A tyrosine stands on one of the target's strands, near an isoleucine and a pair of phenylalanines, offering a binder both a greasy ring and a hydrogen-bonding tip. It belongs to a small protein with weak similarity to a bacterial toxin, and the binder here is a nanobody.

Target sequence: MEFNWSDDKNNLLLELRNVCFEDVVTSISNGKLLNIEKNPSKNFDNQYCLVVEISHYVYVVPFIKDKDLFFLKTIFPSRKQTKKYLGG

Starting nanobody: QVQLVESGGGMVQPGGSLRLSCAASGFTSRITVMHWVRRAPGKGPEWVSTINRAGDFTSYADSVEGRFTISRDNAKNTLYLQMNSLKPEDTALYYCAKLLFGGNRGGPDYWGQGTQVTVSS

The two are predicted to dock like this:
Amino acid sequence: MEFNWSDDKNNLLLELRNVCFEDVVTSISNGKLLNIEKNPSKNFDNQYCLVVEISHYVYVVPFIKDKDLFFLKTIFPSRKQTKKYLGG
Amino acid sequence: QVQLVESGGGMVQPGGSLRLSCAASGFTSRITVMHWVRRAPGKGPEWVSTINRAGDFTSYADSVEGRFTISRDNAKNTLYLQMNSLKPEDTALYYCAKLLFGGNRGGPDYWGQGTQVTVSS
Repeated sequence: MEFNWSDDKNNLLLELRNVCFEDVVTSISNGKLLNIEKNPSKNFDNQYCLVVEISHYVYVVPFIKDKDLFFLKTIFPSRKQTKKYLGG
Repeated sequence: QVQLVESGGGMVQPGGSLRLSCAASGFTSRITVMHWVRRAPGKGPEWVSTINRAGDFTSYADSVEGRFTISRDNAKNTLYLQMNSLKPEDTALYYCAKLLFGGNRGGPDYWGQGTQVTVSS
């Protein structure tokens, strides 16, 4: 299982949201992949998201799978998923 | 918290089939994403397959895609791996795991004891 992403998007996420795709990979490696769920947006049929805990908050990471490669698209903080998985 | 027990391994000839099971007990409500991982003699752990809580997302290593099928029965808290068209290269100790990359928490709550699959003529 391999991860990749756009370096430009990663830099933008770090600048605007203080989070990056390396944080996602590190959290998965530490057992913080909480689930894989369908993207709730109807505009992205059959797309899935990683649900990960980073620093006690839950993030949603849409991705595209191509064989063994998981291409990570972006990282959203999610209050809904934080309440669902962490209780608060 | 969660105990994982694999079963269903054995010796088979090339081209044969086996179905592995992973029974979970304890706090099974915490079981969401599950994985099959294998360890061949003299090698480190190799990811085999992943399934999400709902069972509607599955993923496979290239080496097993088309031959192996991961599934689960949440009512029974059981994970399965159907292995068809087995090859000698599939010989390994097979584990079910809650953690994909193992981390430094490799205790029984995160890994089973494994079940041996041996493929030889």

The structures are computed, so every effect on binding is a prediction rather than a measurement. Each round mutates the baseline, the best design so far. Residues are numbered sequentially along each chain, not by an antibody scheme.

## Round 1: Two changes in CDR2

The backbones of binder R53 and D56 hydrogen-bond to target N35 and Y48, respectively, and D56 also rests against that tyrosine. What does R53Q + D56V do?

It brings a large predicted loss, with no reliable bound pose. Either mutation could be responsible.

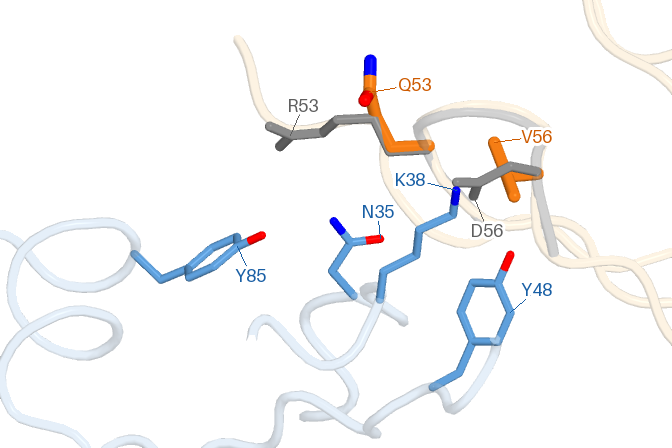
R53Q + D56V overlaid on the earlier pose near target N35, Y48 and Y85, with old side chains gray, new ones orange and target residues blue. Each close-up shows one of several predicted models, with close polar atoms joined by dashes; the discussion ignores those that don't recur across predictions.

## Round 2: A ring in CDR3

Binder G103 has no lasting contact with the target. Does G103Y make a difference?

Predicted binding is essentially unchanged. The tyrosine finds no steady partner either, and glycine stays.

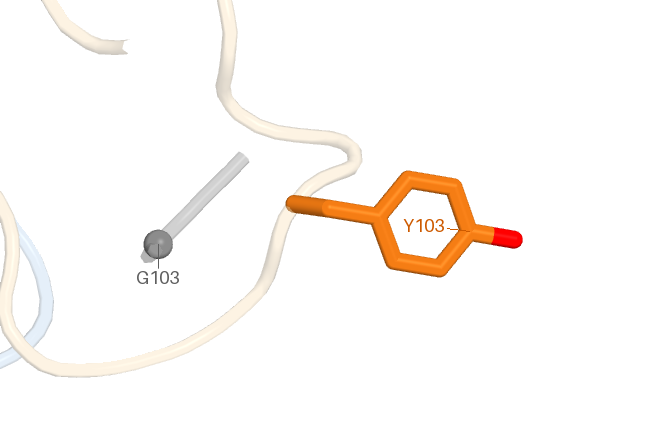
G103Y, with the old binder overlaid on the new pose and no target residue close enough to draw.

## Round 3: A branch and a proline

Binder L99 lies against target G31, while G102 has no steady contact. How does L99I + G102P fare?

The predicted gain is large, and this becomes the baseline. I99 still meets G31, and P102 settles against target F3, V25 and S29, although CDR2 loses some packing. Proline plausibly covers a hydrophobic patch while stiffening the loop, but neither mutation is tested alone.

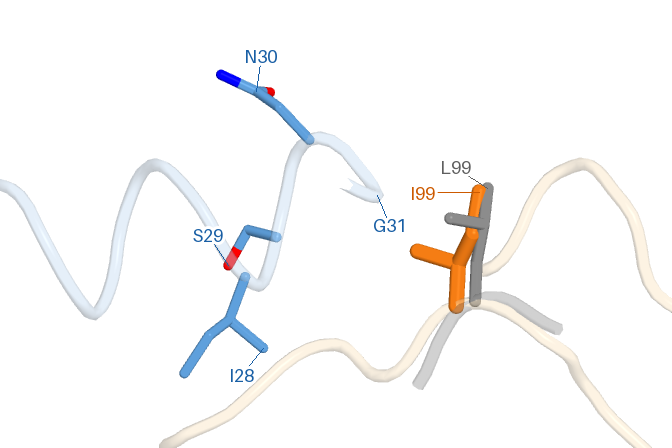
L99I beside target I28, S29, N30 and G31.

## Round 4: Glycine at 56

Binder D56 now holds target Y48 only through a backbone hydrogen bond. What happens with D56G?

Predicted binding is reduced. The bond survives, so the contacts do not explain the loss; glycine may leave the loop too flexible.

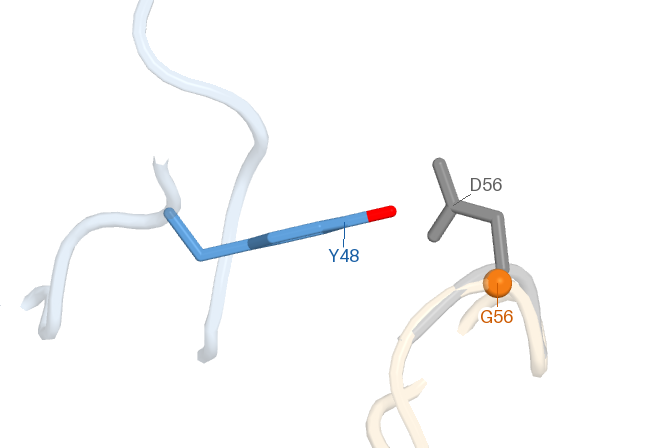
D56G next to target Y48.

## Round 5: Along the strand

Binder N52 touches target I36 and bonds to its backbone, while R53's backbone bonds to target N35. What comes of N52D + R53T?

Predicted binding holds about level, and the baseline stays. T53 adds packing and another hydrogen bond to N35, but D52 loses the bond to I36, and bonds to target L34 and Y48 also go. These changes may cancel out.

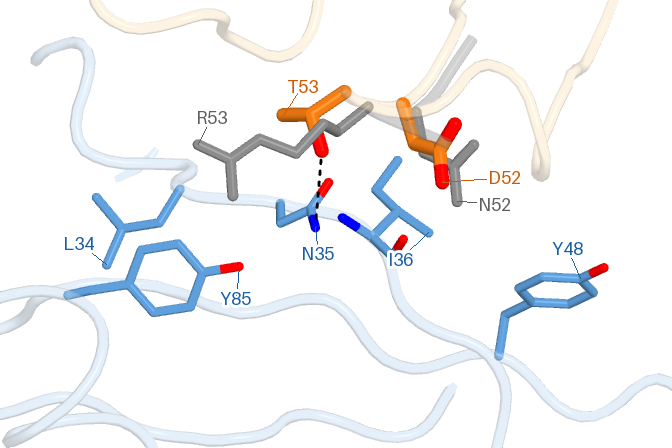
N52D + R53T along target L34, N35 and I36.

## Round 6: Larger hydrophobic side chains

Binder S59 touches target K65, and L100 touches target M1. How does S59M + L100F compare?

The result is a predicted loss. M59 reaches further, adding target D68 and F70, while F100 stays on M1. The contacts give no clear cause, but touching more residues is evidently not enough.

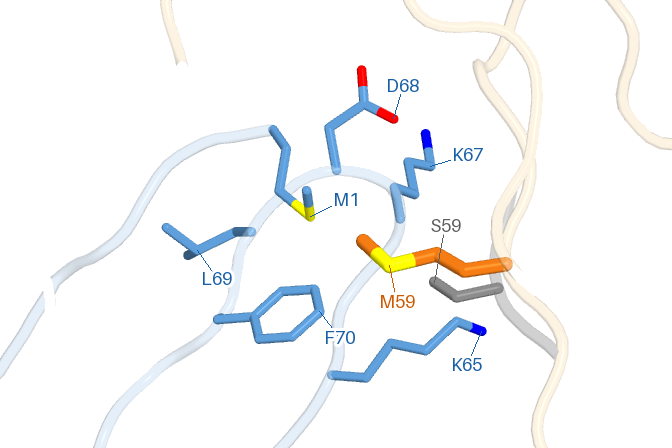
S59M near target K65, D68 and F70.

## Round 7: Tyrosine at 52

Binder N52 sits against target I36, hydrogen-bonded to its backbone. What is the effect of N52Y?

Predicted binding is sharply reduced, and no convincing pose emerges. Since the similarly sized aspartate is tolerated in round 5, the ring is probably too bulky for this spot.

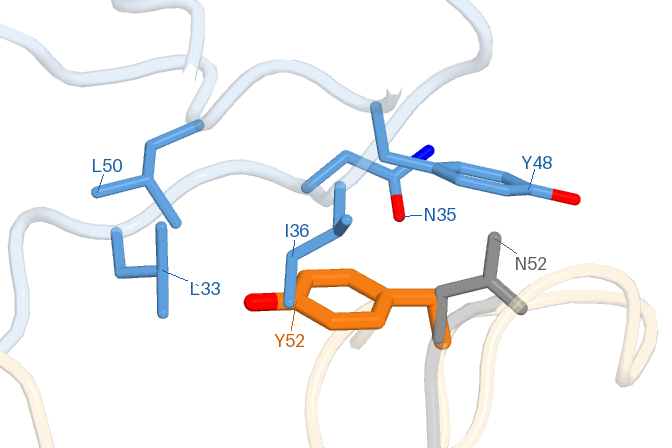
N52Y overlaid on the earlier pose near target L33, I36 and Y48.

## Round 8: One ring in, one out

With binder N52 on target I36 and F101 on target S29, what does N52Y + F101S give?

Another large predicted loss follows, again without a dependable pose. N52Y does this alone, so the round says little about serine at 101.

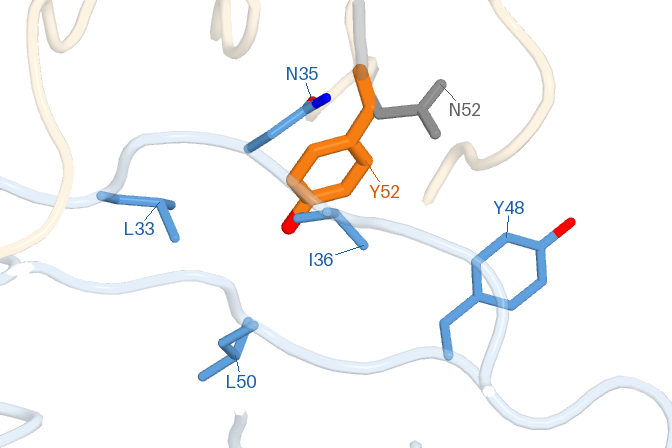
N52Y from the double mutant, overlaid on the earlier pose near target L33, I36 and Y48.

## Round 9: Two smaller side chains

Binder T32 touches target L34 and bonds to its backbone, and F101 leans on target S29. Does T32A + F101N shift the prediction?

Hardly: predicted binding is about the same. A32 only grazes target L34 and N35, and N101 just brushes S29, suggesting that neither original side chain is essential.

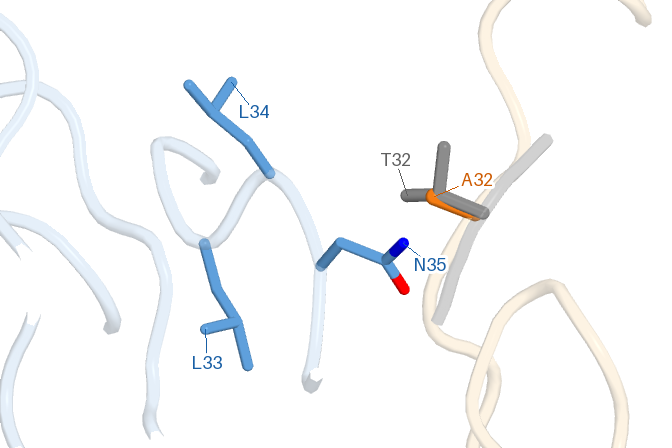
T32A beside target L33, L34 and N35.

## Round 10: The aromatic patch

Binder F57 nestles among target I36, Y48, F63 and F70, next to D56's backbone bond to Y48. What about D56V + F57I?

Predicted binding is greatly reduced, with no trustworthy pose. Isoleucine may cover this broad patch less well than a flat ring does, though D56V also appears in round 1's loss and could be the cause.

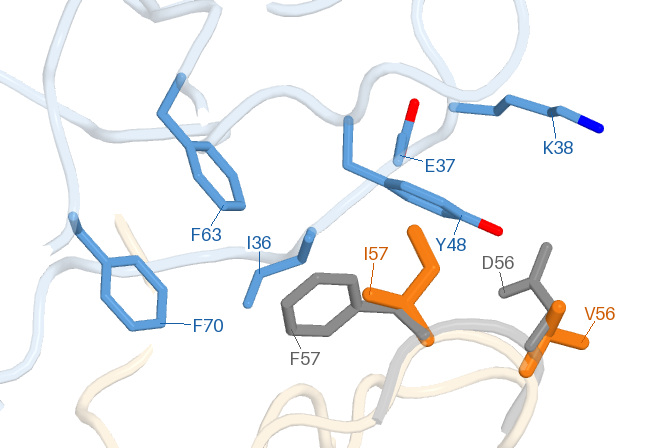
D56V + F57I overlaid on the earlier pose near target I36, Y48, F63 and F70.

## Round 11: Proline in CDR1

Binder T32 bonds to the backbone of target L34. What does T32P change?

Predicted binding is roughly unchanged. P32 loses steady contact, but binder R53 picks up a bond to L34's backbone and rests on target N35, which may compensate. The baseline is still that of round 3.

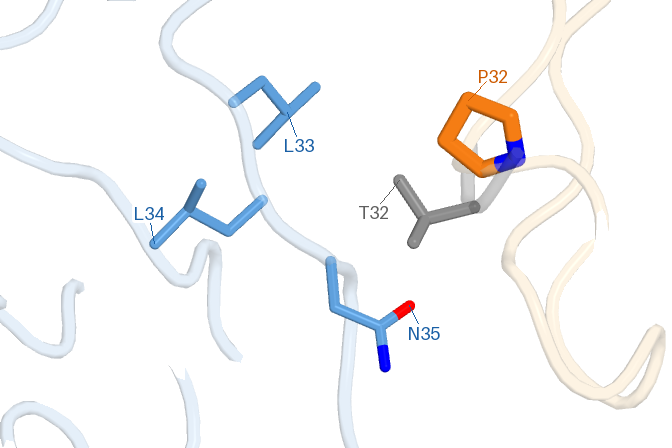
T32P beside target L33, L34 and N35.

## Round 12: Arginine at 99

Binder I99 covers target G31. How does I99R fare?

It gives a predicted loss. Arginine contacts target N30 instead, and binder D62 loses its backbone bond to target D68. A compact hydrophobic side chain probably fits against the glycine better than a long, charged one.

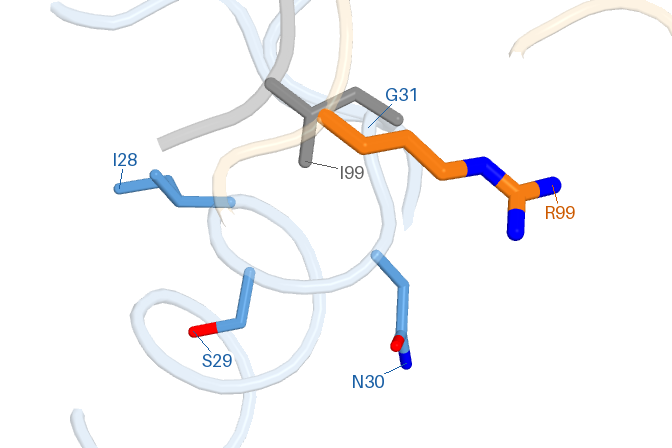
I99R near target N30 and G31.

## Round 13: Lysine at 31

Binder I31 makes no steady contact with the target. Does I31K matter?

Predicted binding is improved, and K31 joins the baseline. The lysine has no steady partner either. Elsewhere, binder R53 gains packing on target N35, while T32 loses its bond to target L34 and F57 leaves target F70. These shifts do not clearly explain the gain.

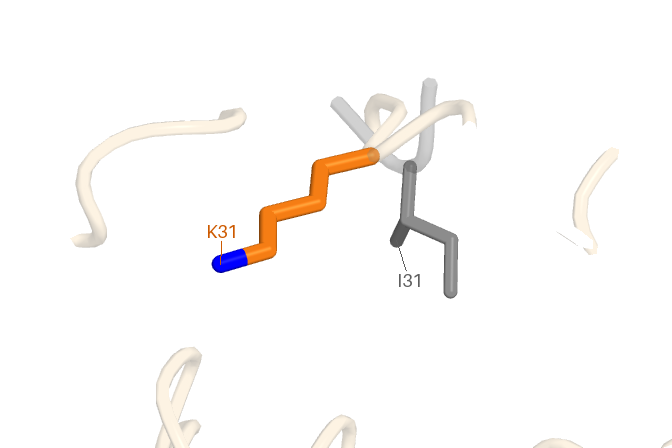
I31K, with no target residue close enough to draw.

## Round 14: Aromatics in two loops

The binder's S29 has no lasting target contact, while F101 rests on the target's own S29. What does S29F + F101Y bring?

It brings a predicted gain, and both mutations carry forward. F29 finds no steady partner, Y101 keeps the same one, and binder R53 gains a bond to the backbone of target L34. The benefit may be indirect and cannot be assigned to either mutation.

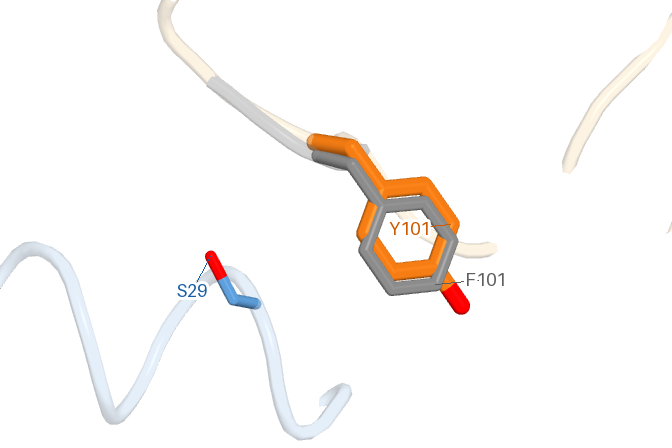
F101Y against target S29.

## Round 15: Histidine and serine

Binder R53 now bonds to target L34 and N35 and lies along N35 and Y85, while L100 touches target M1 and I28. What follows from R53H + L100S?

Predicted binding is strongly reduced. H53 keeps the strand bonds but misses Y85, and S100 retains only M1. Binder I99 also leaves target G31, and P102 leaves target F3 and V25. Loosened CDR3 packing is a likely contributor.

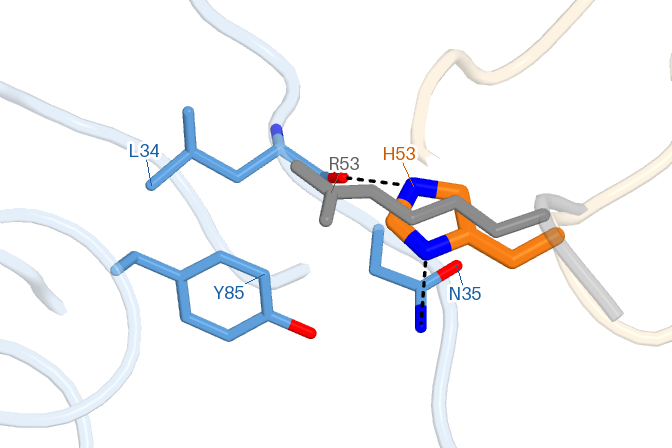
R53H near target L34, N35 and Y85.

## Round 16: Trading polarity

Binder D56 now only skims target Y48, and I99 sits on target G31. How does D56L + I99T turn out?

The predicted loss is large, and no reliable pose is found. Losing aspartate may disturb CDR2, and threonine may be too small or polar at 99, but the effects cannot be separated.

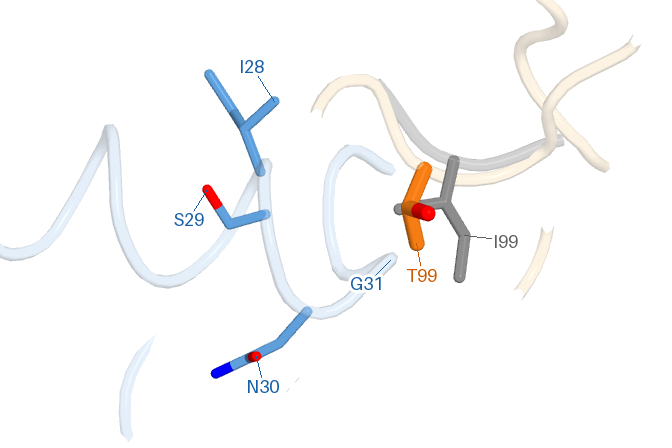
I99T near target I28, S29, N30 and G31.

## Round 17: Removing two charges

Binder R53 spans target L34, N35 and Y85, while D56 lightly touches target Y48. What does R53I + D56N do?

Predicted binding is reduced. N56 makes a backbone bond to Y48, but I53 holds only N35. Arginine's longer reach may be what is missing, though D56N could contribute.

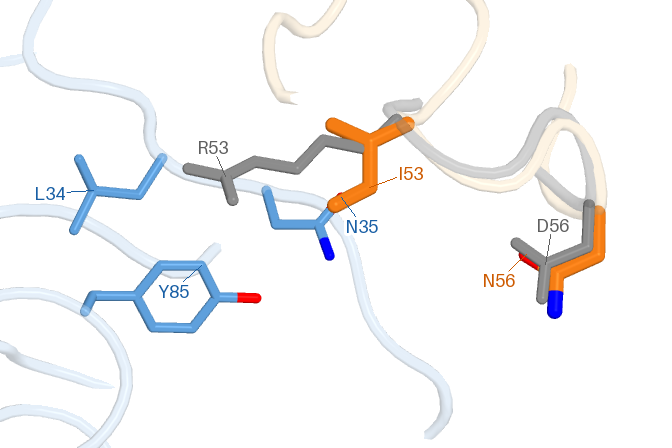
R53I + D56N with target L34, N35 and Y85.

## Round 18: Moving a positive charge

With binder R53 on target L34, N35 and Y85, and S59 on target K65, where does R53V + S59K lead?

It leads to a large predicted loss. V53 keeps only N35, while K59 touches target K65 and F70. Both the shorter reach at 53 and repulsion between the lysines could play a part.

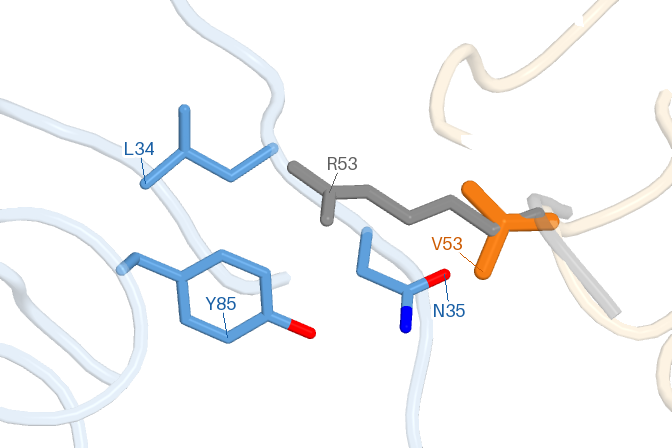
R53V near target L34, N35 and Y85.

## Round 19: Serine and proline

Binder G103 now shares a backbone-to-backbone hydrogen bond with target M1, and R53 still meets target L34, N35 and Y85. What happens with R53S + G103P?

Predicted binding is reduced. S53 bonds to N35 but gives up L34 and Y85, and P103 only grazes target M1 and E2. Proline's rigid backbone, which lacks an amide hydrogen, may prevent the M1 bond, though either mutation could explain the loss.

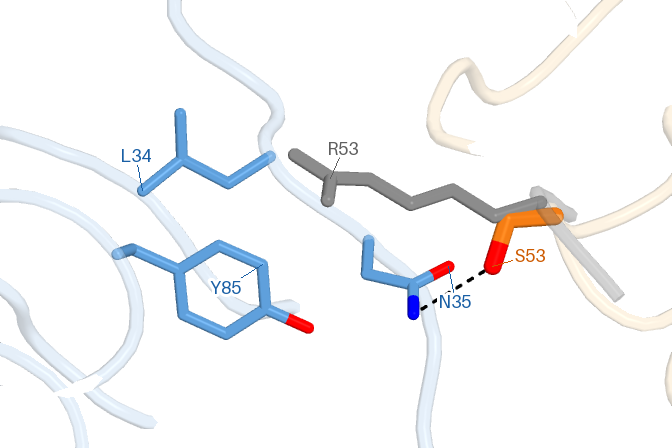
R53S near target L34, N35 and Y85.

## What this target wants

The best design overall comes from round 14. It carries S29F + I31K + L99I + F101Y + G102P and shows a large predicted gain over the start.

Final nanobody: QVQLVESGGGMVQPGGSLRLSCAASGFTFRKTVMHWVRRAPGKGPEWVSTINRAGDFTSYADSVEGRFTISRDNAKNTLYLQMNSLKPEDTALYYCAKILYPGNRGGPDYWGQGTQVTVSS

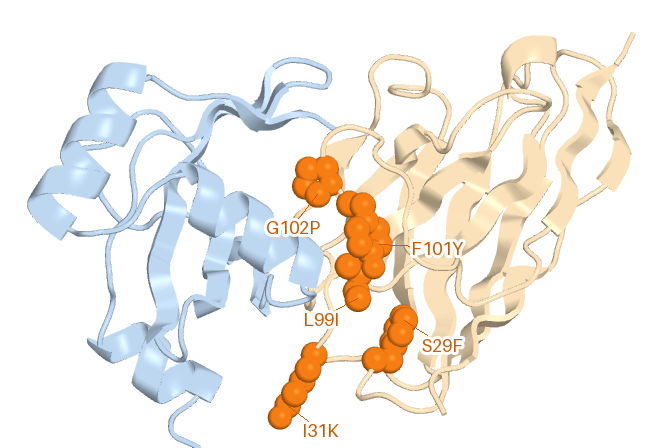
The final complex, with the target pale blue, the binder pale orange and side chains that differ from the start as orange spheres.

The predictions favor a CDR2 that hydrogen-bonds along the target's L34 to I36 strand. That calls for a small polar side chain at binder position 52 and preferably arginine at 53, long enough to reach target Y85, though threonine is tolerated in one earlier pairing. Binder F57 lays its ring against target I36, Y48 and F63, and aspartate is favored at 56 despite little direct contact.

In CDR3, they favor hydrophobic packing: binder I99 on target G31, L100 on target M1 and I28, and P102 on target F3, V25 and I28, followed by G103 with its backbone bond to M1. Binder positions 32 and 101 look permissive, while K31 and F29 accompany predicted gains without steady contacts.

The clearest things to avoid are a bulky ring at 52, glycine at 56 and arginine at 99, each of which reduces predicted binding alone. Paired mutations also argue, less firmly, against hydrophobic residues at 56, losing the ring at 57, longer side chains at 59 and replacing leucine at 100.